Swaps in a nanobody against a ribosomal protein N-acetylase

The site on this acetyltransferase, a ribosomal protein N-acetylase, posed a problem of mixed chemistry. A helical stretch rich in carboxylates and amides lay beside strands bearing glycines, a few nonpolar side chains and more acids. A binder had to cover the nonpolar surface without stranding polar groups away from water. All structures and binding changes here were predicted by computation, and none was observed.

Target sequence: MIRTKRLIIKPLTGDELKKHIASPEELANGMGLIPSQTLADENTKEAIINDLLPNLEDSNKDPLFYTMWMIIEKNKRAIVGGICFHGEPDKNGEIEIGYGTDYEYRNKGIMTEAIAGLIQWLKNDNRVKKIRAETEADNISSVRVLEKNHFNVFQSKDDSVILKLELK

Starting nanobody: QVKLEESGGGLVQAGGSLRLSCAASGSTTLLFLTGWFRQAPGKEREFVADIKAFGSDTYYADSVKGRFTIYRDNYKNTVYLQMNSLKPEDTAVYYCNARKFFSIRKYWGQGTQVTVSS

Modelled complex:
Amino acid sequence: MIRTKRLIIKPLTGDELKKHIASPEELANGMGLIPSQTLADENTKEAIINDLLPNLEDSNKDPLFYTMWMIIEKNKRAIVGGICFHGEPDKNGEIEIGYGTDYEYRNKGIMTEAIAGLIQWLKNDNRVKKIRAETEADNISSVRVLEKNHFNVFQSKDDSVILKLELK
Amino acid sequence: QVKLEESGGGLVQAGGSLRLSCAASGSTTLLFLTGWFRQAPGKEREFVADIKAFGSDTYYADSVKGRFTIYRDNYKNTVYLQMNSLKPEDTAVYYCNARKFFSIRKYWGQGTQVTVSS
């Protein structure tokens, strides 16, 4: 669990993921939280059913890299978005992250703060040497979030950009 | 690394059928095979079909509706395109694509050639 000034960033257990796909509202309400509309969508259900849950059943995999991390805003007691890793660090110590914020909570520095907290947490893991993130080239808000966390553009393609941050 | 491999292309007579396959390998955590595009010589790449990752919702370009069927085999991590009643205008290189959850990067295979003769 990661704590920042405004946020709690909580990895879900396999049982919590199962509860979430059954009823995002009941999971959130059981935690005393307002549910996220983004994390309740069809794409999130697919990610949980077809990828995260099967990987969590593999005892050779680190569960913290194969789950959804909820971003919780403390004062509103609301789930405002999520972060996922796209697997464990590779042989070069590189890890890939993806993230999404509910529309109502965008442009409030929430994701910038969440990623800053995640970076500090990852610095304590000796396996992690660099972080990769990919976004649309015209998604100015996402690029700024990553640049404010000191990611540098590694590669630009027609409609996407890859940014990286060296940790070690 | 993500690697997408298309297969199943070839030469076929008009009215014939082919089944294309797309398999993903490598760093496939949260990778979703999403659909097929095609590109004929001298033309832009065009959408053919896609499949929603949750459920069985499918979407087709008007030019292929009723003739092409997209489907997924989740345990093989493979997407198929069944192409029936093929026409010469279906001649193209066919590419599958994929995306990762919470990422907008599109992954493409090398393509497989489909040639439909009169």
């Amino acid at each position: 669990m990661i704590r920042t000034k405004r946020l709690i960033i909580k990895p879900l257990t396999g049982d919590e993921l199962k509860k979430h796909i059954a009823s995002p509202e009941e999971l959130a309400n059981g935690m005393g939280l307002i549910p996220s509309q983004t994390l309740a969508d069809e794409n999130t259900k697919e990610a949980i059913i077809n990828d995260l849950l099967p990987n969590l059943e593999d005892s050779n995999k680190d569960p913290l890299f194969y789950t959804m991390w909820m971003i919780i805003e403390k004062n509103k007691r609301a789930i405002v978005g999520g972060i996922c890793f796209h697997g464990e660090p590779d042989k070069n110590g590189e890890i890939e992250i993806g993230y999404g914020t509910d529309y109502e909570y965008r442009n409030k520095g929430i994701m910038t703060e969440a990623i800053a907290g995640l970076i500090q947490w990852l610095k304590n893991d000796n396996r992690v040497k660099k972080i990769r993130a990919e976004t649309e080239a015209d998604n100015i808000s996402s690029v700024r979030v990553l640049e404010k966390n000191h990611f540098n553009v590694f590669q630009s393609k027609d409609d996407s950009v890859i940014l990286k941050l060296e940790l070690k | 690394q993500v690697k997408l491999e298309e297969s199943g292309g070839g030469l076929v007579q008009a009215g014939g059928s082919l089944r294309l396959s797309c398999a993903a390998s490598g760093s496939t955590t949260l990778l979703f095979l999403t659909g097929w595009f095609r590109q004929a010589p001298g033309k832009e790449r065009e959408f053919v079909a896609d499949i929603k990752a949750f459920g069985s919702d499918t979407y087709y370009a008007d030019s292929v509706k009723g003739r092409f069927t997209i489907y997924r085999d989740n345990y093989k991590n493979t997407v198929y395109l069944q192409m029936n009643s093929l026409k010469p205008e279906d001649t193209a290189v066919y590419y599958c694509n994929a995306r990762k959850f919470f990422s907008i990067r599109k992954y493409w295979g090398q393509g497989t050639q489909v040639t439909v003769s009169s």

Numbering ran sequentially along each chain, with no antibody scheme. Swaps were always in the binder, and each variant was built on the running best and compared with it.

The first variant changed T to Y at position 29 and L to S at position 31, in CDR1. T29 had rested on target Y66, H86 and G87, while L31 grazed target D51. As for this pair, the binder ended up binding worse in the prediction. No reliable pose emerged to explain why, and the starting design remained the running best.

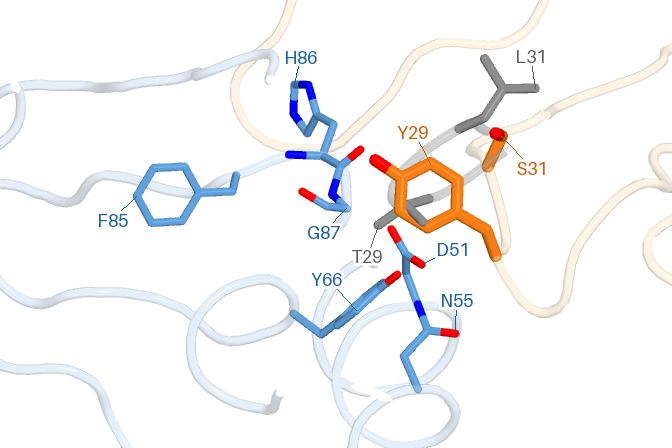
T29Y and L31S near target D51, Y66, H86 and G87, with old side chains gray, new ones orange and target residues blue. In every panel, a dashed line is a polar contact in that particular model; some don't hold up in repeat predictions, and the text doesn't count them.

Next came F to G at position 54, in CDR2, and S to R at position 103, in CDR3. F54 had lain against target E46 and I49, and S103 had brushed target H86 and E134. The swaps left the nanobody a far stronger predicted binder, and both were kept. R103 formed a salt bridge with target E134 and a hydrogen bond to its backbone, while G54 only skimmed target N50. A cation among acids and less bulk against the helix were both plausible benefits, though inseparable here.

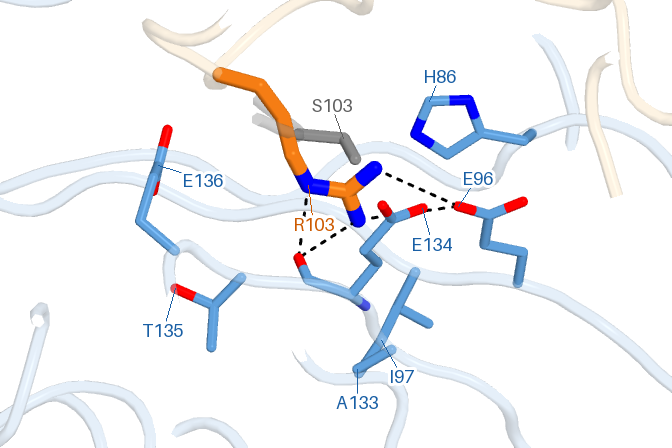
S103R beside target E96, E134, T135 and E136.

Another variant changed L to R at position 33 and G to T at position 55, neither of which had kept steady contact with the target. Due to these swaps, the modelled interaction was severely undermined, and they were dropped. With no dependable pose, the cause stayed unclear.

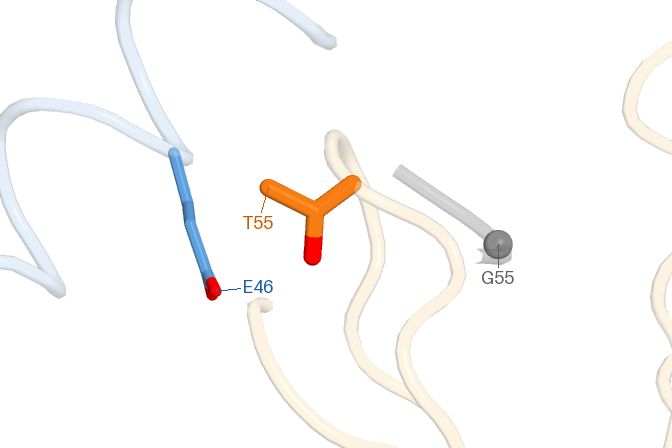
G55T near target E46, with the variant laid onto the earlier design's pose.

G to T at position 55 was then paired with F to L at position 101, whose ring had touched target N43, T44, A47 and C84. With these, the binder ended up binding better in the model, and this became the running best. T55 packed on target E46 and hydrogen bonded to it through both backbone and side chain, a natural role for a small hydroxyl residue beside an acid. L101 kept the helix contacts but gave up target C84. Since threonine was acceptable here, R33 looked the likelier cause of the previous loss.

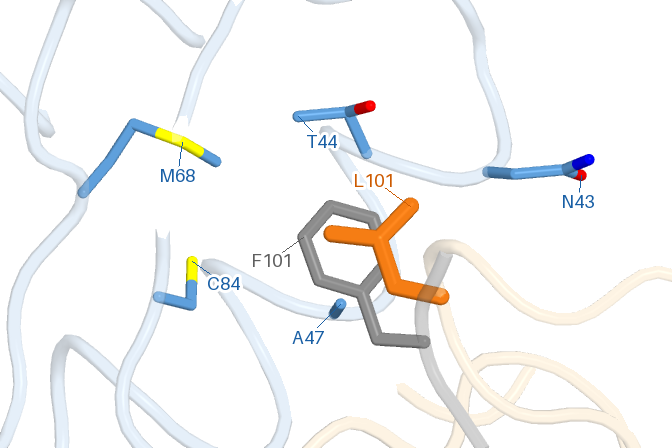
F101L among target N43, T44, A47 and C84.

The following variant changed R to Y at position 103 and I to Y at position 104. R103 had by now formed salt bridges with target E134 and E136, and I104 had packed on target E136, hydrogen bonding to it through the backbone. The tyrosines left the nanobody a weaker predicted binder and were discarded. Y103 moved to target Y99 and S142, and Y104 hardly reached target E136. The loosened hold on the acidic strand probably contributed.

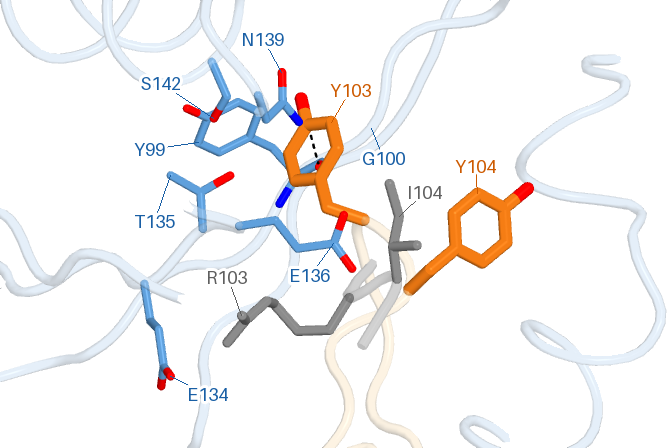
R103Y and I104Y near target Y99, E134, E136 and S142.

K to Q at position 100 came with R to N at position 103. K100 had leaned on target H86, and R103 had bridged target E134 and E136. Despite the swaps, the computed interaction was essentially undisturbed, and the running best stood. Q100 still met target H86, while N103 only grazed target E134. The salt bridges of R103 thus seemed dispensable in this combination, perhaps because exposed ion pairs gain little over hydration.

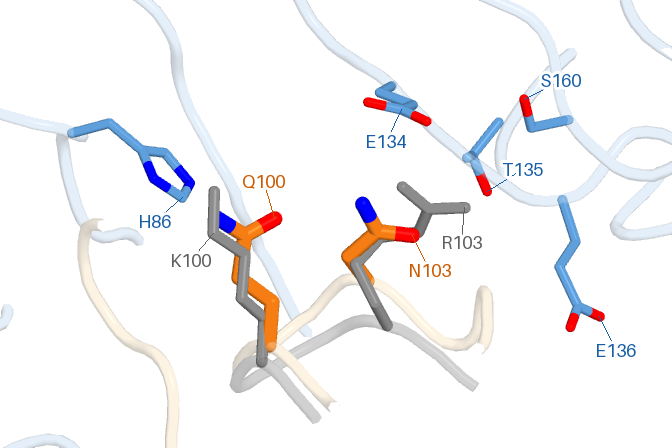
R103N and K100Q near target H86, E134 and E136.

R to Y at position 103 returned alongside L to F at position 31. The arginine had paired with the same acids, and the backbone of L31 had hydrogen bonded to target N50. As for these swaps, the binder ended up with far worse predicted binding, and neither was kept. F31 had no steady contact, Y103 merely packed on target E134, and binder T29 lost its hydrogen bond to target H86. Given the tolerance for asparagine, ring bulk at 103 seemed a likelier problem than lost charge, though F31 could have shared the blame.

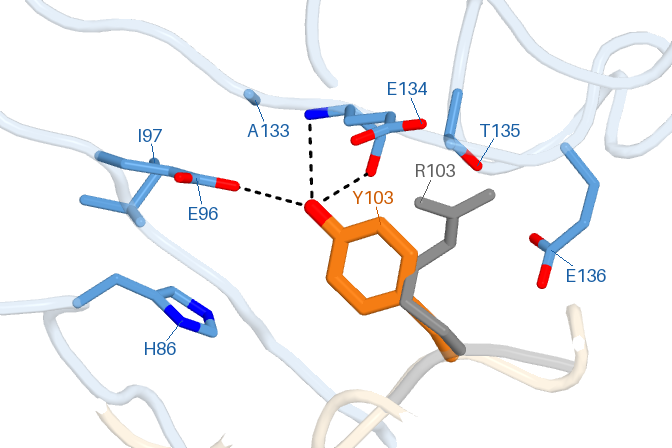
R103Y beside target E134, T135 and E136.

Next were S to D at position 27 and R to G at position 105. S27 had lightly touched target H86 and E96, while R105 had formed salt bridges with target E134 and D159 and a backbone hydrogen bond to target E136. The pair left the nanobody a much weaker binder in the model and was set aside. No trustworthy pose resulted, but adding an acid and removing a cation would both be expected to disfavor this acidic surface.

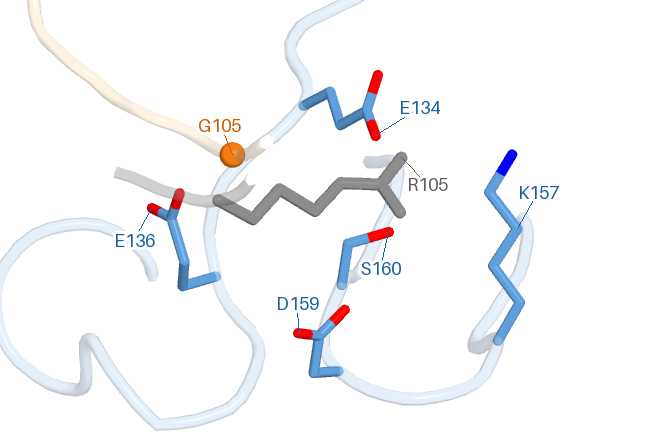
R105G near target E134, E136 and D159, with the variant laid onto the earlier design's pose.

S to F at position 27 was combined with Y to F at position 107. S27 had only skimmed target H86 and E96, and Y107 target E134. Due to these swaps, the predicted interaction was badly undermined, and the running best held. The pose was too uncertain to interpret, although each swap had removed a hydroxyl near a carboxylate.

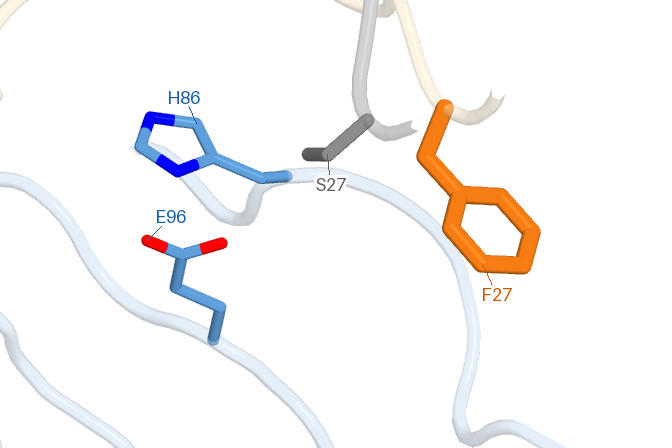
S27F near target H86 and E96.

Then came G to H at position 54 and R to H at position 105. The backbone of G54 had hydrogen bonded to target E46, and R105 had paired with target E134 and D159. With the histidines, the binder ended up binding far worse by prediction, so both were dropped. H54 pressed on target E42 and E46, and binder T55 lost its backbone bond to target E46. H105, probably mostly neutral, kept its backbone bond to target E136 but made no salt bridges. Either crowding or lost charge could have been responsible.

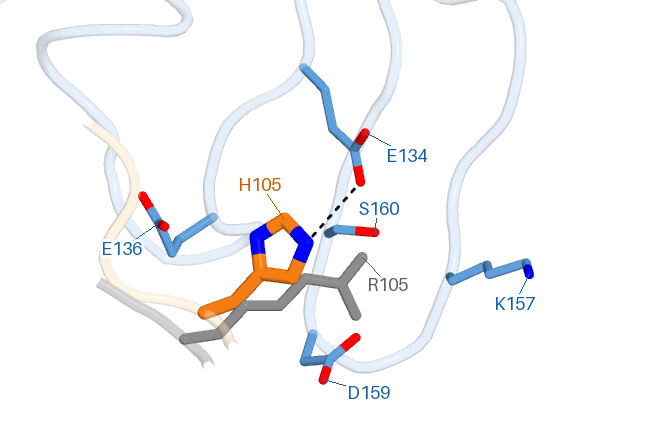
R105H near target E134, E136 and D159.

A to S at position 53 accompanied R to K at position 105. A53 had rested on target N50, and R105 had bridged target E134 and D159. These swaps left the nanobody an about equally good predicted binder and were not carried forward. S53 still met target N50, and K105 retained the salt bridge to target D159 and the backbone bond to target E136. Set against glycine and histidine, lysine suggested that positive charge mattered here more than arginine's shape.

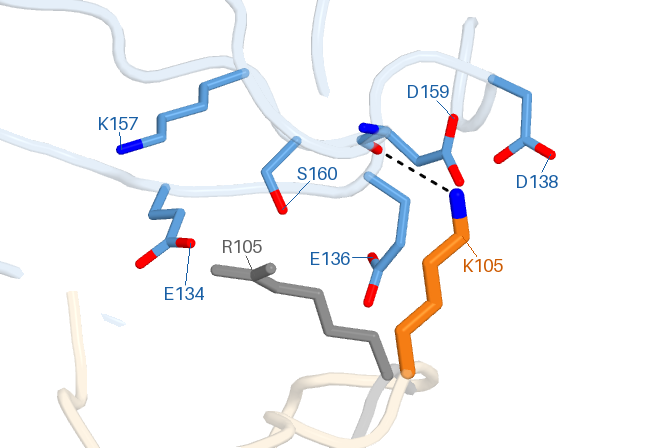
R105K among target E134, E136, D138 and D159.

Another variant changed F to P at position 32 and I to T at position 104. F32 had covered target N43, E46 and A47, and I104 had lain on target E136. Due to this pair, the modelled interaction was greatly undermined, and it was discarded. No credible pose was found, though proline's constrained backbone might have distorted CDR1.

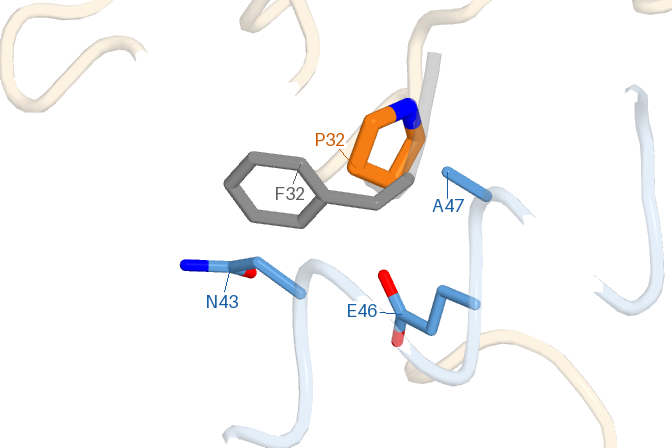
F32P near target N43, E46 and A47.

K to G at position 52 was tried with A to S at position 53. K52 had packed on target E46, and A53 on target N50. As for these swaps, the binder ended up binding far worse in the computation, and the running best stayed. The complex could not be placed with confidence. Because S53 had been tolerated earlier, suspicion fell on removing the lysine, a cation beside an acidic helix.

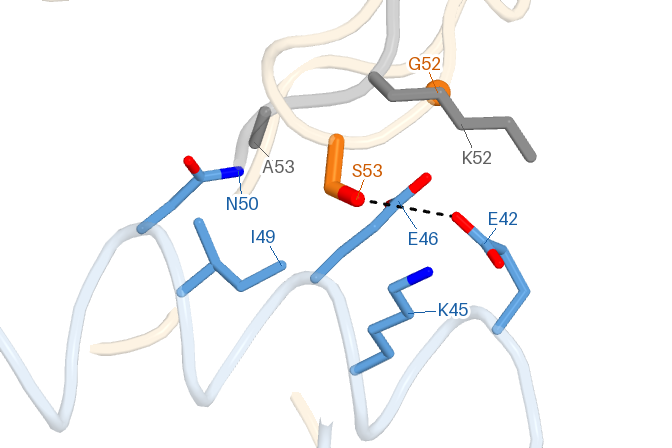
A53S and K52G near target E42, E46 and N50.

L to I at position 31 was joined by I to T at position 104. The old residues had made backbone hydrogen bonds to target N50 and E136, respectively. The swaps left the nanobody a stronger predicted binder, and it became the running best. Both backbone bonds survived, and T104 added a side-chain hydrogen bond to target E136. A hydroxyl plausibly suited that acid better than a hydrocarbon, though I31 might also have helped. This also pointed to proline as the trouble when T104 first appeared.

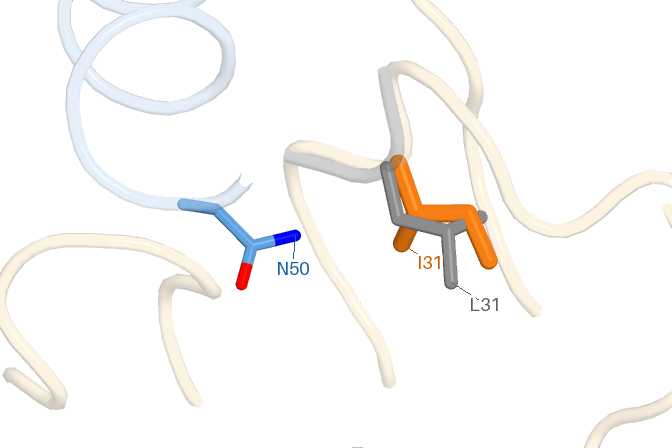
L31I beside target N50.

F to V at position 32 came with R to L at position 99. F32 had packed on target N43, E46 and A47, whereas R99 had no lasting contact. Due to these swaps, the predicted interaction was reinforced, and both were carried forward. V32 met the same residues with less bulk, and L99 brushed target N43. Binder R105 traded its salt bridge with target E134 for one with target D138. These modest shifts did not clearly explain the gain.

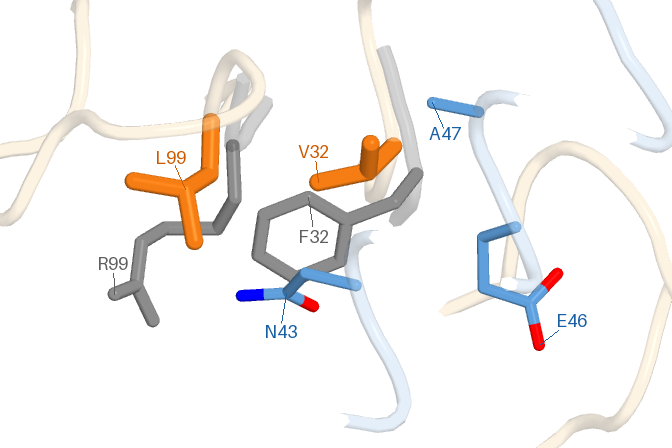
F32V and R99L near target N43, E46 and A47.

Next came T to Q at position 55 and F to E at position 102. T55 had hydrogen bonded to target E46, and F102 had nestled among target L39, M68, C84, G98, Y99 and G100. With this pair, the binder ended up with much worse modelled binding, and the variant was dropped. Q55 kept the backbone bond but lost the side-chain one, and E102 reached only target G98 and Y99. A carboxylate was probably a poor occupant of this largely nonpolar pocket.

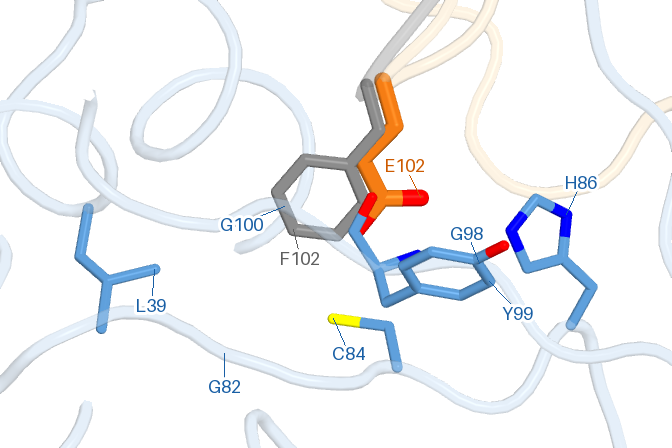
F102E near target L39, C84, G98, Y99 and G100.

T to N at position 55 was paired with F to I at position 102, again replacing the hydroxyl at target E46 and the ring in the pocket. The swaps left the nanobody a far weaker predicted binder, with no reliable pose, and were not kept. A flat ring may have fitted over the target's glycines better than a branched chain, but position 55 had changed both times.

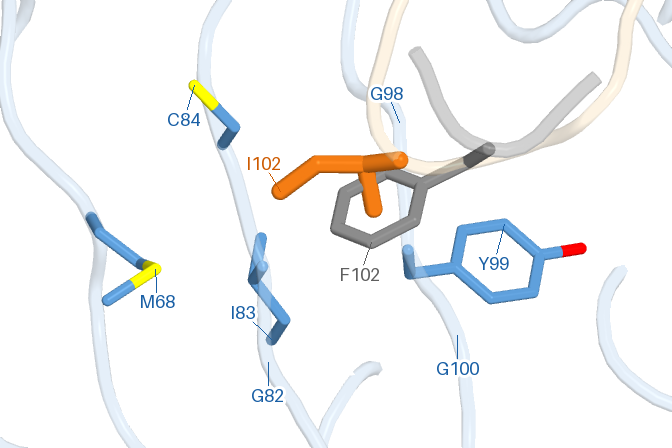
F102I near target M68, C84, G98, Y99 and G100.

The best design overall carried F54G, S103R, G55T, F101L, L31I, I104T, F32V and R99L. It was predicted to bind far better than the start, with a confidently modelled interface.

Final nanobody: QVKLEESGGGLVQAGGSLRLSCAASGSTTLIVLTGWFRQAPGKEREFVADIKAGTSDTYYADSVKGRFTIYRDNYKNTVYLQMNSLKPEDTAVYYCNALKLFRTRKYWGQGTQVTVSS

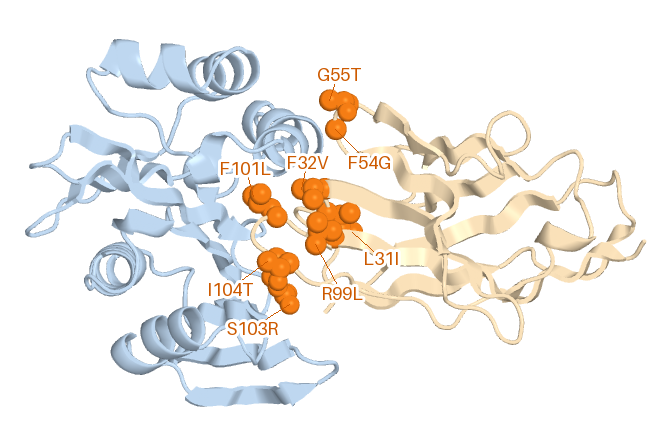
The whole final complex, with the target pale blue, the binder pale orange and side chains that differ from the start as orange spheres.

Since swaps always came in pairs, preferences at single positions remained inferences. The predictions favored a phenylalanine at binder position 102, in the pocket around target L39, M68 and C84, and medium-sized nonpolar residues at 32 and 101 against target N43 and A47. Binder T29 and the untested L30 held target H86, with L30 also reaching target D51 and L52.

Around that core, the predictions favored partners for the target's acids: threonine at binder 55 and 104 for target E46 and E136, lysine at 52 near target E42, and arginine or lysine at 105 for target D159. Arginine suited 103, although asparagine was tolerated, and glycine suited 54. The designs predicted to bind worse argued against rings at 27, 29, 31, 54, 103 and 104, acids at 27 and 102, proline at 32, arginine at 33, and loss of the positive charge at 52 or 105.